# Mutating a minibinder against a DUF3450 family protein

The target is a DUF3450 family protein from Cytophagales.

Target sequence: MKKLFTIALLVFSLGSLPAMAQNVGKKEARAIEKAEKQLDKEIQKEHKATTKYLANKKKLKKYNRDYTKSSRKFERQKRREVLSPRDIRSWEADLDKQAKRIEKLEDEIAAYHRQYGKSN

Starting binder sequence: DELERLIRKFQRVLELVEDAEDDEAPEAFKEAEKLLEELKERAKNPPEAAAVRILEKTSDHMLFTFNLLRKDSD

Predicted starting complex, target first:
Amino acid sequence: MKKLFTIALLVFSLGSLPAMAQNVGKKEARAIEKAEKQLDKEIQKEHKATTKYLANKKKLKKYNRDYTKSSRKFERQKRREVLSPRDIRSWEADLDKQAKRIEKLEDEIAAYHRQYGKSN
Amino acid sequence: DELERLIRKFQRVLELVEDAEDDEAPEAFKEAEKLLEELKERAKNPPEAAAVRILEKTSDHMLFTFNLLRKDSD
Repeated sequence: MKKLFTIALLVFSLGSLPAMAQNVGKKEARAIEKAEKQLDKEIQKEHKATTKYLANKKKLKKYNRDYTKSSRKFERQKRREVLSPRDIRSWEADLDKQAKRIEKLEDEIAAYHRQYGKSN
Repeated sequence: DELERLIRKFQRVLELVEDAEDDEAPEAFKEAEKLLEELKERAKNPPEAAAVRILEKTSDHMLFTFNLLRKDSD
């Protein structure tokens, strides 16, 4: 949002001066067009980021649920002593892989909040 | 000068939207829409019209994003 306000304020500066409003040349007209084009790019970028953020939140909820289920099953099987050392290593590798994909989603969600989140 | 005053007021309303709670934002967007209609009436030349168009795009984007994020929180 901060970049969008900056672009809007810049165009305001060009258009609100009486002399500027009456004597806009080709250079000023190109500057206004460039600012509007940049605004459109930032809007599109934020739309894409917001859509991905919402998808990532859904994935995170699913992956956390899947991780919890897998972790509980692993602990039950360990307590029953039905797992070989090789089985334990395999389970730990799979849980580590699941934890890493969760961490990646958490990092992406945090990045969205840093870039587009509200002040506070 | 009336146009400049309206633009400043519109910018303050959008700043309130940025910080508003979900129940406060609809009122602020309504005020922004009202100010935008006045801005359109008073913009008399291509630079002023372009400035108003950019403000309108910014406001529309903020409303779209607000509605999208609010829908997810429900």

All structures and binding effects here are computational predictions, not experimental measurements.

## Alanine 20 to glycine, phenylalanine 64 to alanine

Predicted affinity following these mutations turns out lower, so the starting design remains the incumbent. The binder loses both Phe64's packing against target His47 and Ala20's backbone hydrogen bond to target Lys118, and its pose shifts. Either loss could be responsible.

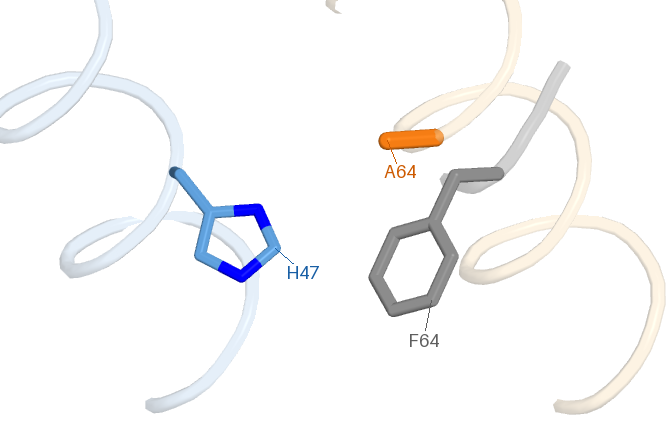
Phenylalanine 64 to alanine near target His47, with the old side chain gray, the new one orange and target residues blue. Each close-up shows one of several predicted models, with close polar atoms joined by dashes; the text counts only contacts that most of the models share.

## Glutamate 4 to alanine, phenylalanine 64 to arginine

After these mutations, the binder is predicted to bind tighter, and the mutant becomes the incumbent. Arg64, in helix 3, still packs against target His47 and adds a hydrogen bond that phenylalanine cannot make. Ala4, in helix 1, gives up target Phe12 and only grazes Gly15. The new bond is a plausible explanation, though neither mutation is tested alone.

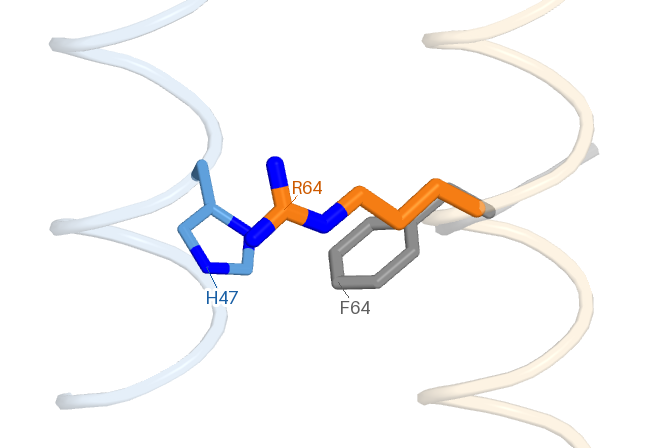
Phenylalanine 64 to arginine beside target His47.

## Alanine 4 to phenylalanine, arginine 53 to tryptophan, arginine 64 to histidine

Per the model, this combination probably lowers affinity sharply. Binder Phe4 reaches target Phe12 and Ser16 in a shifted pose, but His64 hardly reaches target His47. Trp53 packs against target Glu36 without pairing with its charge, and binder Lys57 loses its salt bridge there too. The added packing seems poor compensation for these polar contacts.

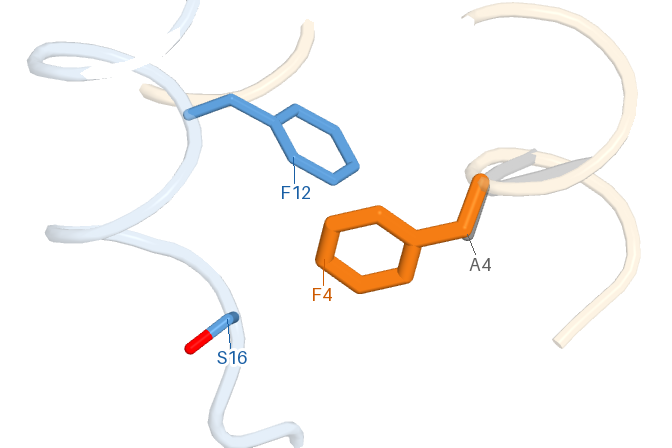
Alanine 4 to phenylalanine near target Phe12 and Ser16, with the old binder laid onto the new pose.

## Alanine 4 to threonine, glutamine 11 to glutamate

Computed affinity following this pair turns out essentially unchanged, and the incumbent stays. Binder Gln11 packs against target Val11 and Phe12 and hydrogen-bonds to the Val11 backbone; Glu11 rests on target Leu9 instead. Thr4 finds no lasting partner. These helix 1 contacts appear exchangeable.

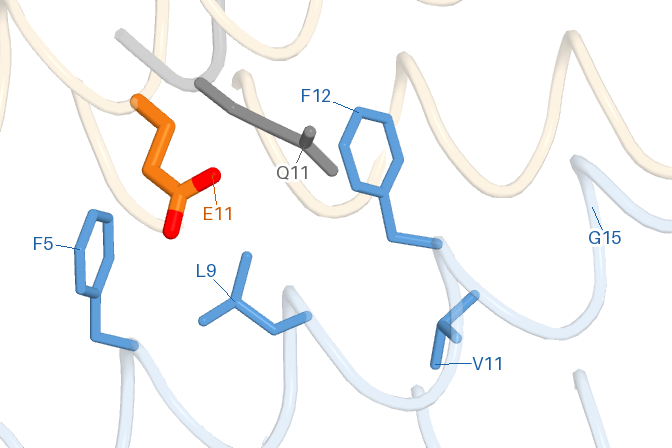
Glutamine 11 to glutamate near target Leu9, Val11 and Phe12.

## Glutamate 18 to aspartate, leucine 55 to glycine

After these mutations, the binder is expected to bind as before and is not adopted. The shorter Asp18 loses packing and a backbone hydrogen bond at target Met1, while Gly55 gives up target Val11. New contacts, including binder Phe10 against target Phe12, may compensate.

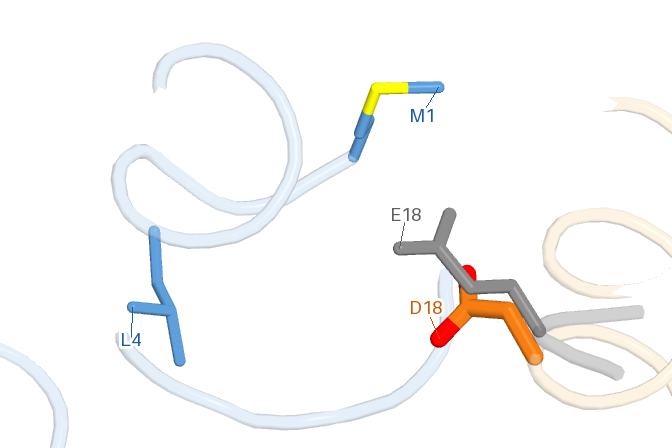
Glutamate 18 to aspartate near target Met1 and Leu4.

## Lysine 57 to tyrosine, threonine 58 to leucine

Per the model, these helix 3 mutations probably weaken binding greatly. Binder Lys57 forms salt bridges with target Glu36 and Asp40, whereas Tyr57 only packs against Leu39 and Ile43. Binder Leu58 moves from target Ile7 to Leu4. Removing a positive charge from beside an acidic patch is the likeliest cost.

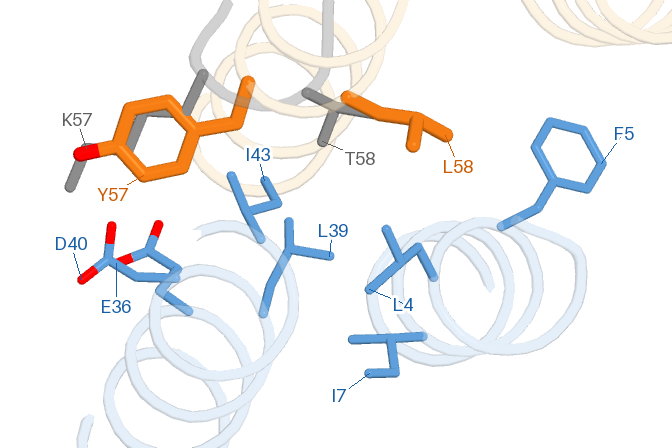
Lysine 57 to tyrosine and threonine 58 to leucine near target Leu4, Glu36, Leu39, Asp40 and Ile43.

## Isoleucine 7 to glutamine, glutamate 18 to isoleucine, leucine 69 to phenylalanine

Predicted affinity following these mutations turns out about the same, leaving the incumbent in place. Binder Phe69 adds target Leu54 to its contacts with Thr50 and Tyr53, and Gln7 hydrogen-bonds to the target's Gly15 backbone. Ile18 trades target Met1 for Phe5 and Leu9, while the shifted pose loses binder Ala20's bond to target Lys118. Gains and losses may cancel.

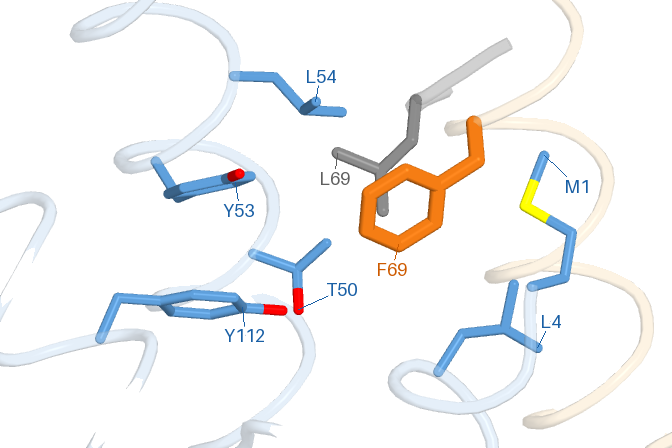
Leucine 69 to phenylalanine near target Thr50, Tyr53 and Leu54.

## Glutamate 18 to aspartate, histidine 61 to tyrosine

After these mutations, the binder is predicted to bind much more loosely. Tyr61 keeps histidine's packing against target Ile43 and hydrogen bond to Glu46, and adds Leu4. However, binder Arg64 stops packing against target His47, and Asp18 lacks the bond to target Met1. Since Asp18 is tolerated earlier, suspicion falls on the larger ring, although the contacts poorly explain so large a drop.

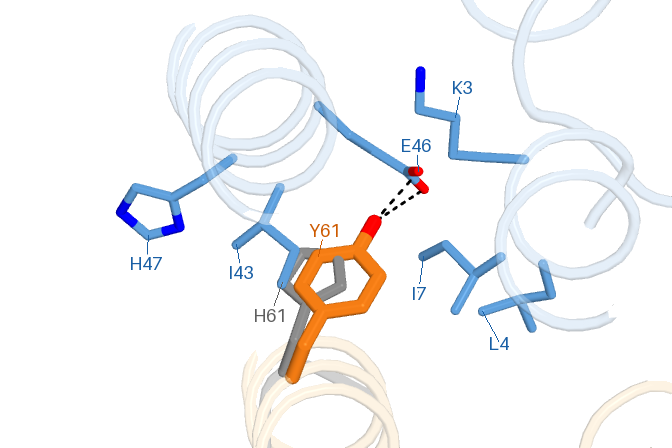
Histidine 61 to tyrosine near target Leu4, Ile43, Glu46 and His47.

## Glutamate 18 to glycine, alanine 51 to glycine, aspartate 72 to glutamine

Per the model, this set probably reduces affinity severely. Neutral Gln72 keeps target Leu54 but loses the salt bridge to target Lys57. Gly18 releases target Met1, Gly51 makes only glancing contact, and the pose shifts. Glycines may also loosen the binder's helices, so the lost charge need not be the whole cause.

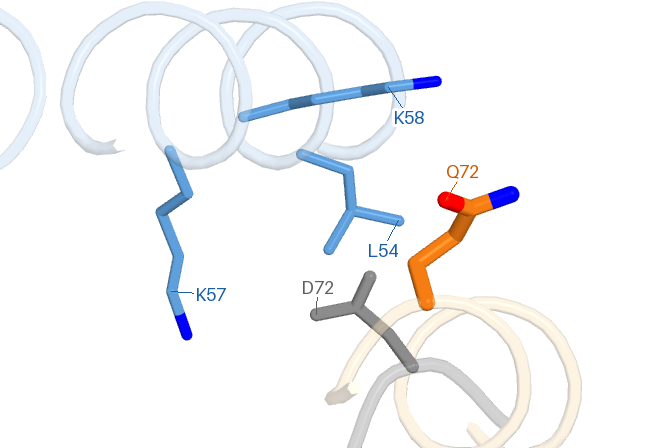
Aspartate 72 to glutamine near target Leu54 and Lys57.

## Glutamate 15 to valine, asparagine 45 to valine, proline 47 to tyrosine

Modelled affinity following these mutations turns out unchanged, and none is kept. Binder Pro47 touches target Val24; Tyr47 also packs against Met20 and Ala21 and hydrogen-bonds to their backbones. Neither new valine engages the target appreciably. Extra contacts alone do not guarantee a predicted gain.

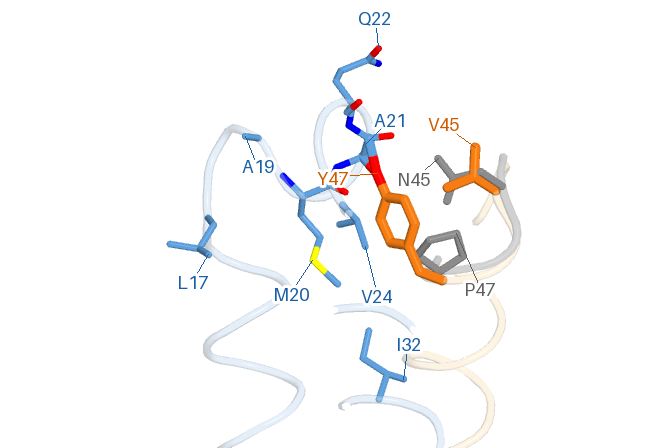
Proline 47 to tyrosine and asparagine 45 to valine near target Met20, Ala21 and Val24.

## Alanine 4 to serine, glutamate 15 to arginine

After this pair, the binder is expected to bind as before, so the incumbent stands. Ser4 meets target Gln22 in a shifted pose. Binder position 15 has no stable target contact with either charge, which may explain why the reversal is tolerated.

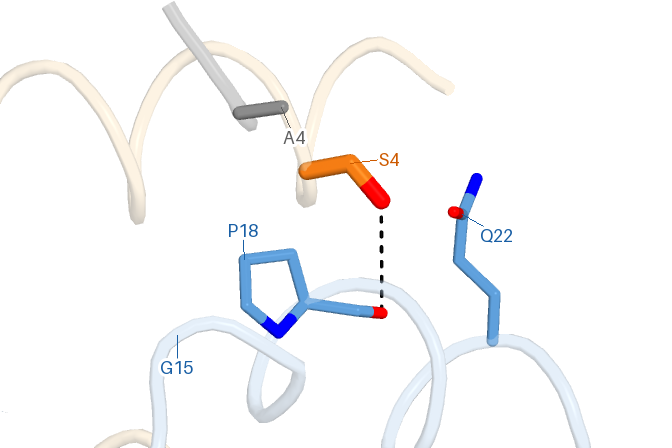
Alanine 4 to serine near target Gly15, Pro18 and Gln22.

## Leucine 55 to methionine, aspartate 72 to alanine

Per the model, these mutations probably lower affinity. Met55 loses target Val11, and Ala72 keeps target Leu54 but cannot pair with target Lys57. Because an earlier mutant tolerates glycine at binder position 55, the missing salt bridge is the stronger suspect.

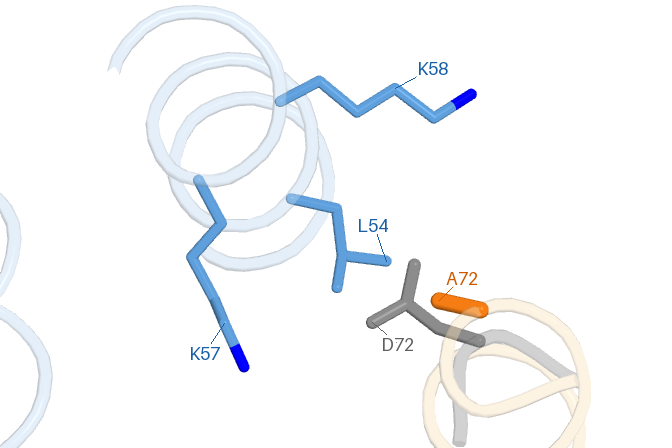
Aspartate 72 to alanine near target Leu54 and Lys57.

## Glutamate 18 to alanine, isoleucine 54 to tyrosine, leucine 55 to glycine

Predicted affinity following these mutations turns out far lower. No reliable bound arrangement emerges, so the new contacts are unknown. In the incumbent, Ile54 sits against target Glu36 and Leu39, where tyrosine may be too bulky. Losing Glu18's contact with target Met1 and Leu55's with target Val11 could compound the problem.

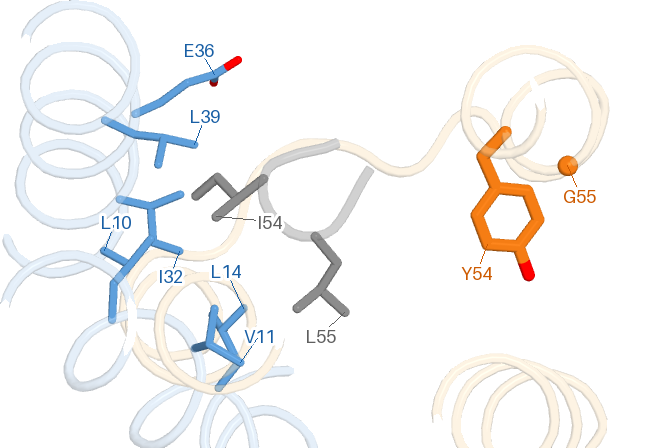
Isoleucine 54 to tyrosine and leucine 55 to glycine near target Val11, Glu36 and Leu39, with the mutant laid onto the earlier design's pose.

## Glutamine 11 to glutamate, glutamate 15 to glutamine, leucine 68 to methionine

After these mutations, the binder is predicted to bind as before, and the incumbent is retained. Flexible Met68 settles against target His47, Thr50 and Leu54, which leucine only brushes. Binder Glu11 again exchanges its backbone hydrogen bond for packing on target Leu9, and Gln15 merely skims target Phe5.

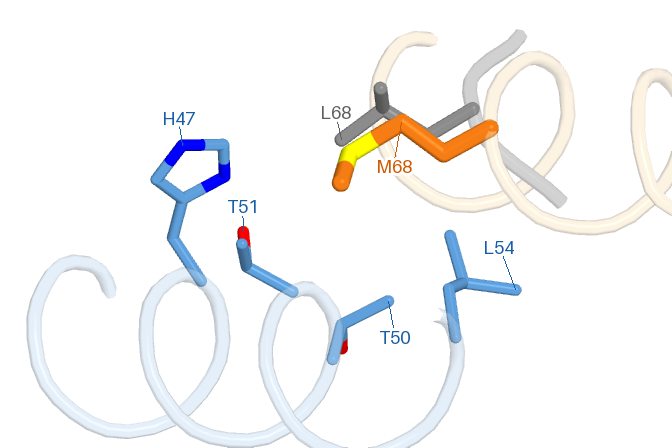
Leucine 68 to methionine near target His47, Thr50 and Leu54.

## Glutamate 27 to alanine, alanine 50 to glycine, alanine 51 to isoleucine

Per the model, these mutations probably boost affinity, and this mutant becomes the incumbent. Where binder Ala51 scarcely reaches target Leu14, Ile51 packs against Leu17, Met20, Ala21 and Ile32. The pose shifts, bringing binder Leu3, Ala4 and Ile7 against target Ala21, Gln22 and Leu17, respectively. Gly50 makes little contact and Ala27, in helix 2, makes no lasting one. Filling the hydrophobic patch is the probable benefit, though Ile51 is not tested alone.

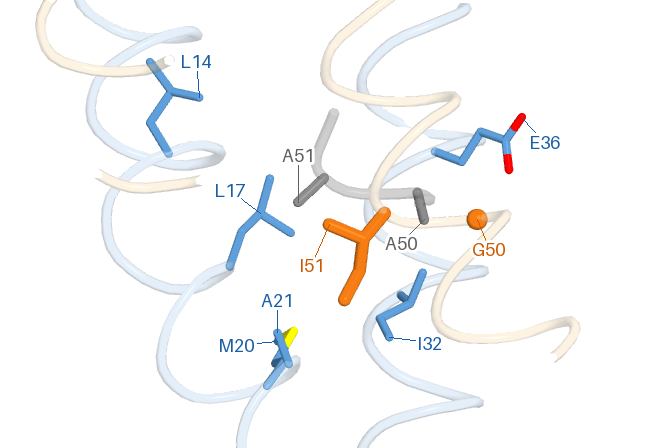
Alanine 51 to isoleucine and alanine 50 to glycine near target Leu17, Met20, Ala21 and Ile32.

## Glutamine 11 to lysine, isoleucine 51 to threonine, threonine 58 to leucine

Computed affinity following these mutations turns out much lower than the new incumbent's, and the binder docks differently. Smaller, polar Thr51 leaves the hydrophobic patch. Lys11 loses target Pro18 and the hydrogen bond to the Leu14 backbone, while Leu58 loses target Leu10. The result fits an anchoring role for Ile51 without proving it.

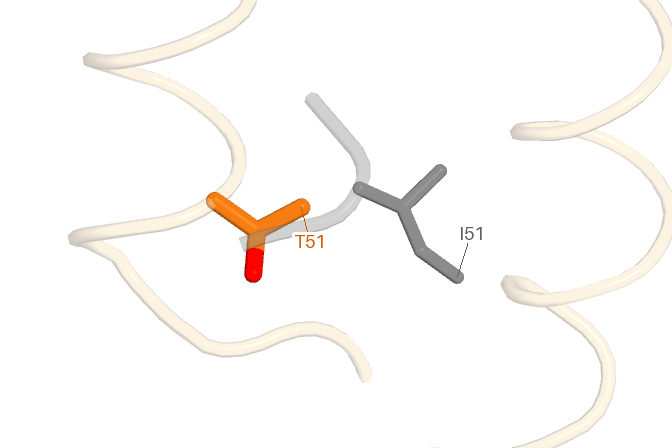
Isoleucine 51 to threonine, with the old binder laid onto the new pose and no target residue close enough to draw.

## Threonine 58 to leucine, leucine 68 to methionine

After this pair, the binder is expected to bind as before and does not replace the incumbent. Leu58 moves from target Leu10 to Leu4, and Met68 again packs against target His47, Thr50 and Leu54. Helix 1 exchanges partners as the pose shifts. This tolerance suggests that Leu58 is not the main fault in the earlier mutants carrying it.

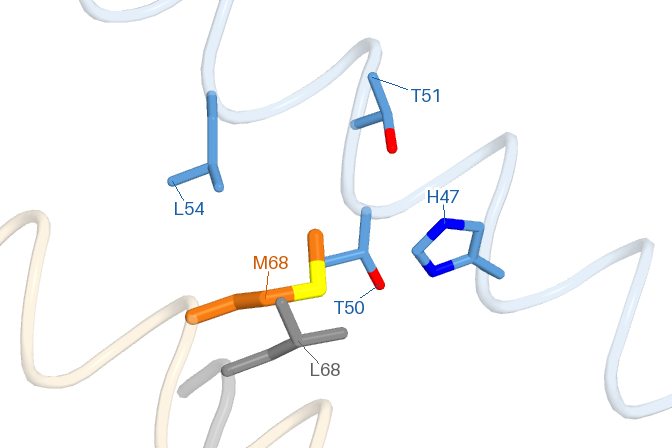
Leucine 68 to methionine beside target His47, Thr50 and Leu54.

## Arginine 8 to lysine, glycine 50 to methionine, arginine 53 to proline

Per the model, these mutations probably lower affinity. Met50 gains packing against target Ala29 and Ile32, but Lys8 loses target Pro18, and Pro53 forfeits the salt bridge to target Glu36. Proline may also distort helix 3, contributing to the shifted pose.

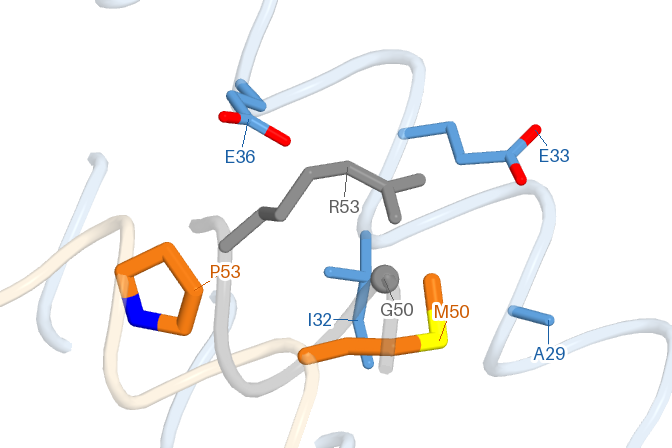
Glycine 50 to methionine and arginine 53 to proline near target Ala29, Ile32 and Glu36.

## The final design and what the target wants

The best design carries glutamate 4 to alanine, glutamate 27 to alanine, alanine 50 to glycine, alanine 51 to isoleucine and phenylalanine 64 to arginine. It is predicted to bind far better than the start, with a confidently modelled interface.

Final sequence: DELARLIRKFQRVLELVEDAEDDEAPAAFKEAEKLLEELKERAKNPPEAGIVRILEKTSDHMLRTFNLLRKDSD

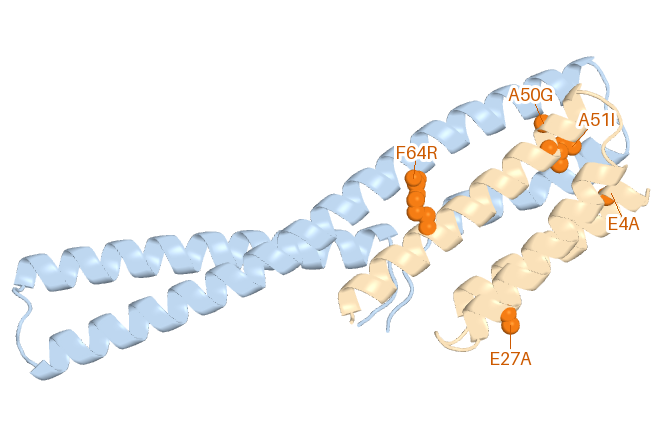
The final complex, with the target pale blue, the binder pale orange and side chains that differ from the start as orange spheres.

The predictions favor a binder whose helix 3 combines fitted hydrophobic packing with complementary charges. Binder Ile51 fills the patch around target Leu17, Met20, Ala21 and Ile32, with Ile54 alongside against target Leu17 and Leu39. Positive side chains at binder positions 53 and 57 suit the target's acidic Glu36 and Asp40, while Asp72 answers target Lys57. Binder His61 hydrogen-bonds to target Glu46, and long, polar Arg64 lies against target His47.

Helix 1 appears more forgiving, as do binder positions 47, 58, 68 and 69, where larger side chains are tolerated without predicted gain. Since the mutations come in groups, individual blame remains an inference. Even so, the predictions argue against removing the paired charges, shrinking position 51 or 64, placing tyrosine at 54 or 61, and putting proline at 53 within the binding helix.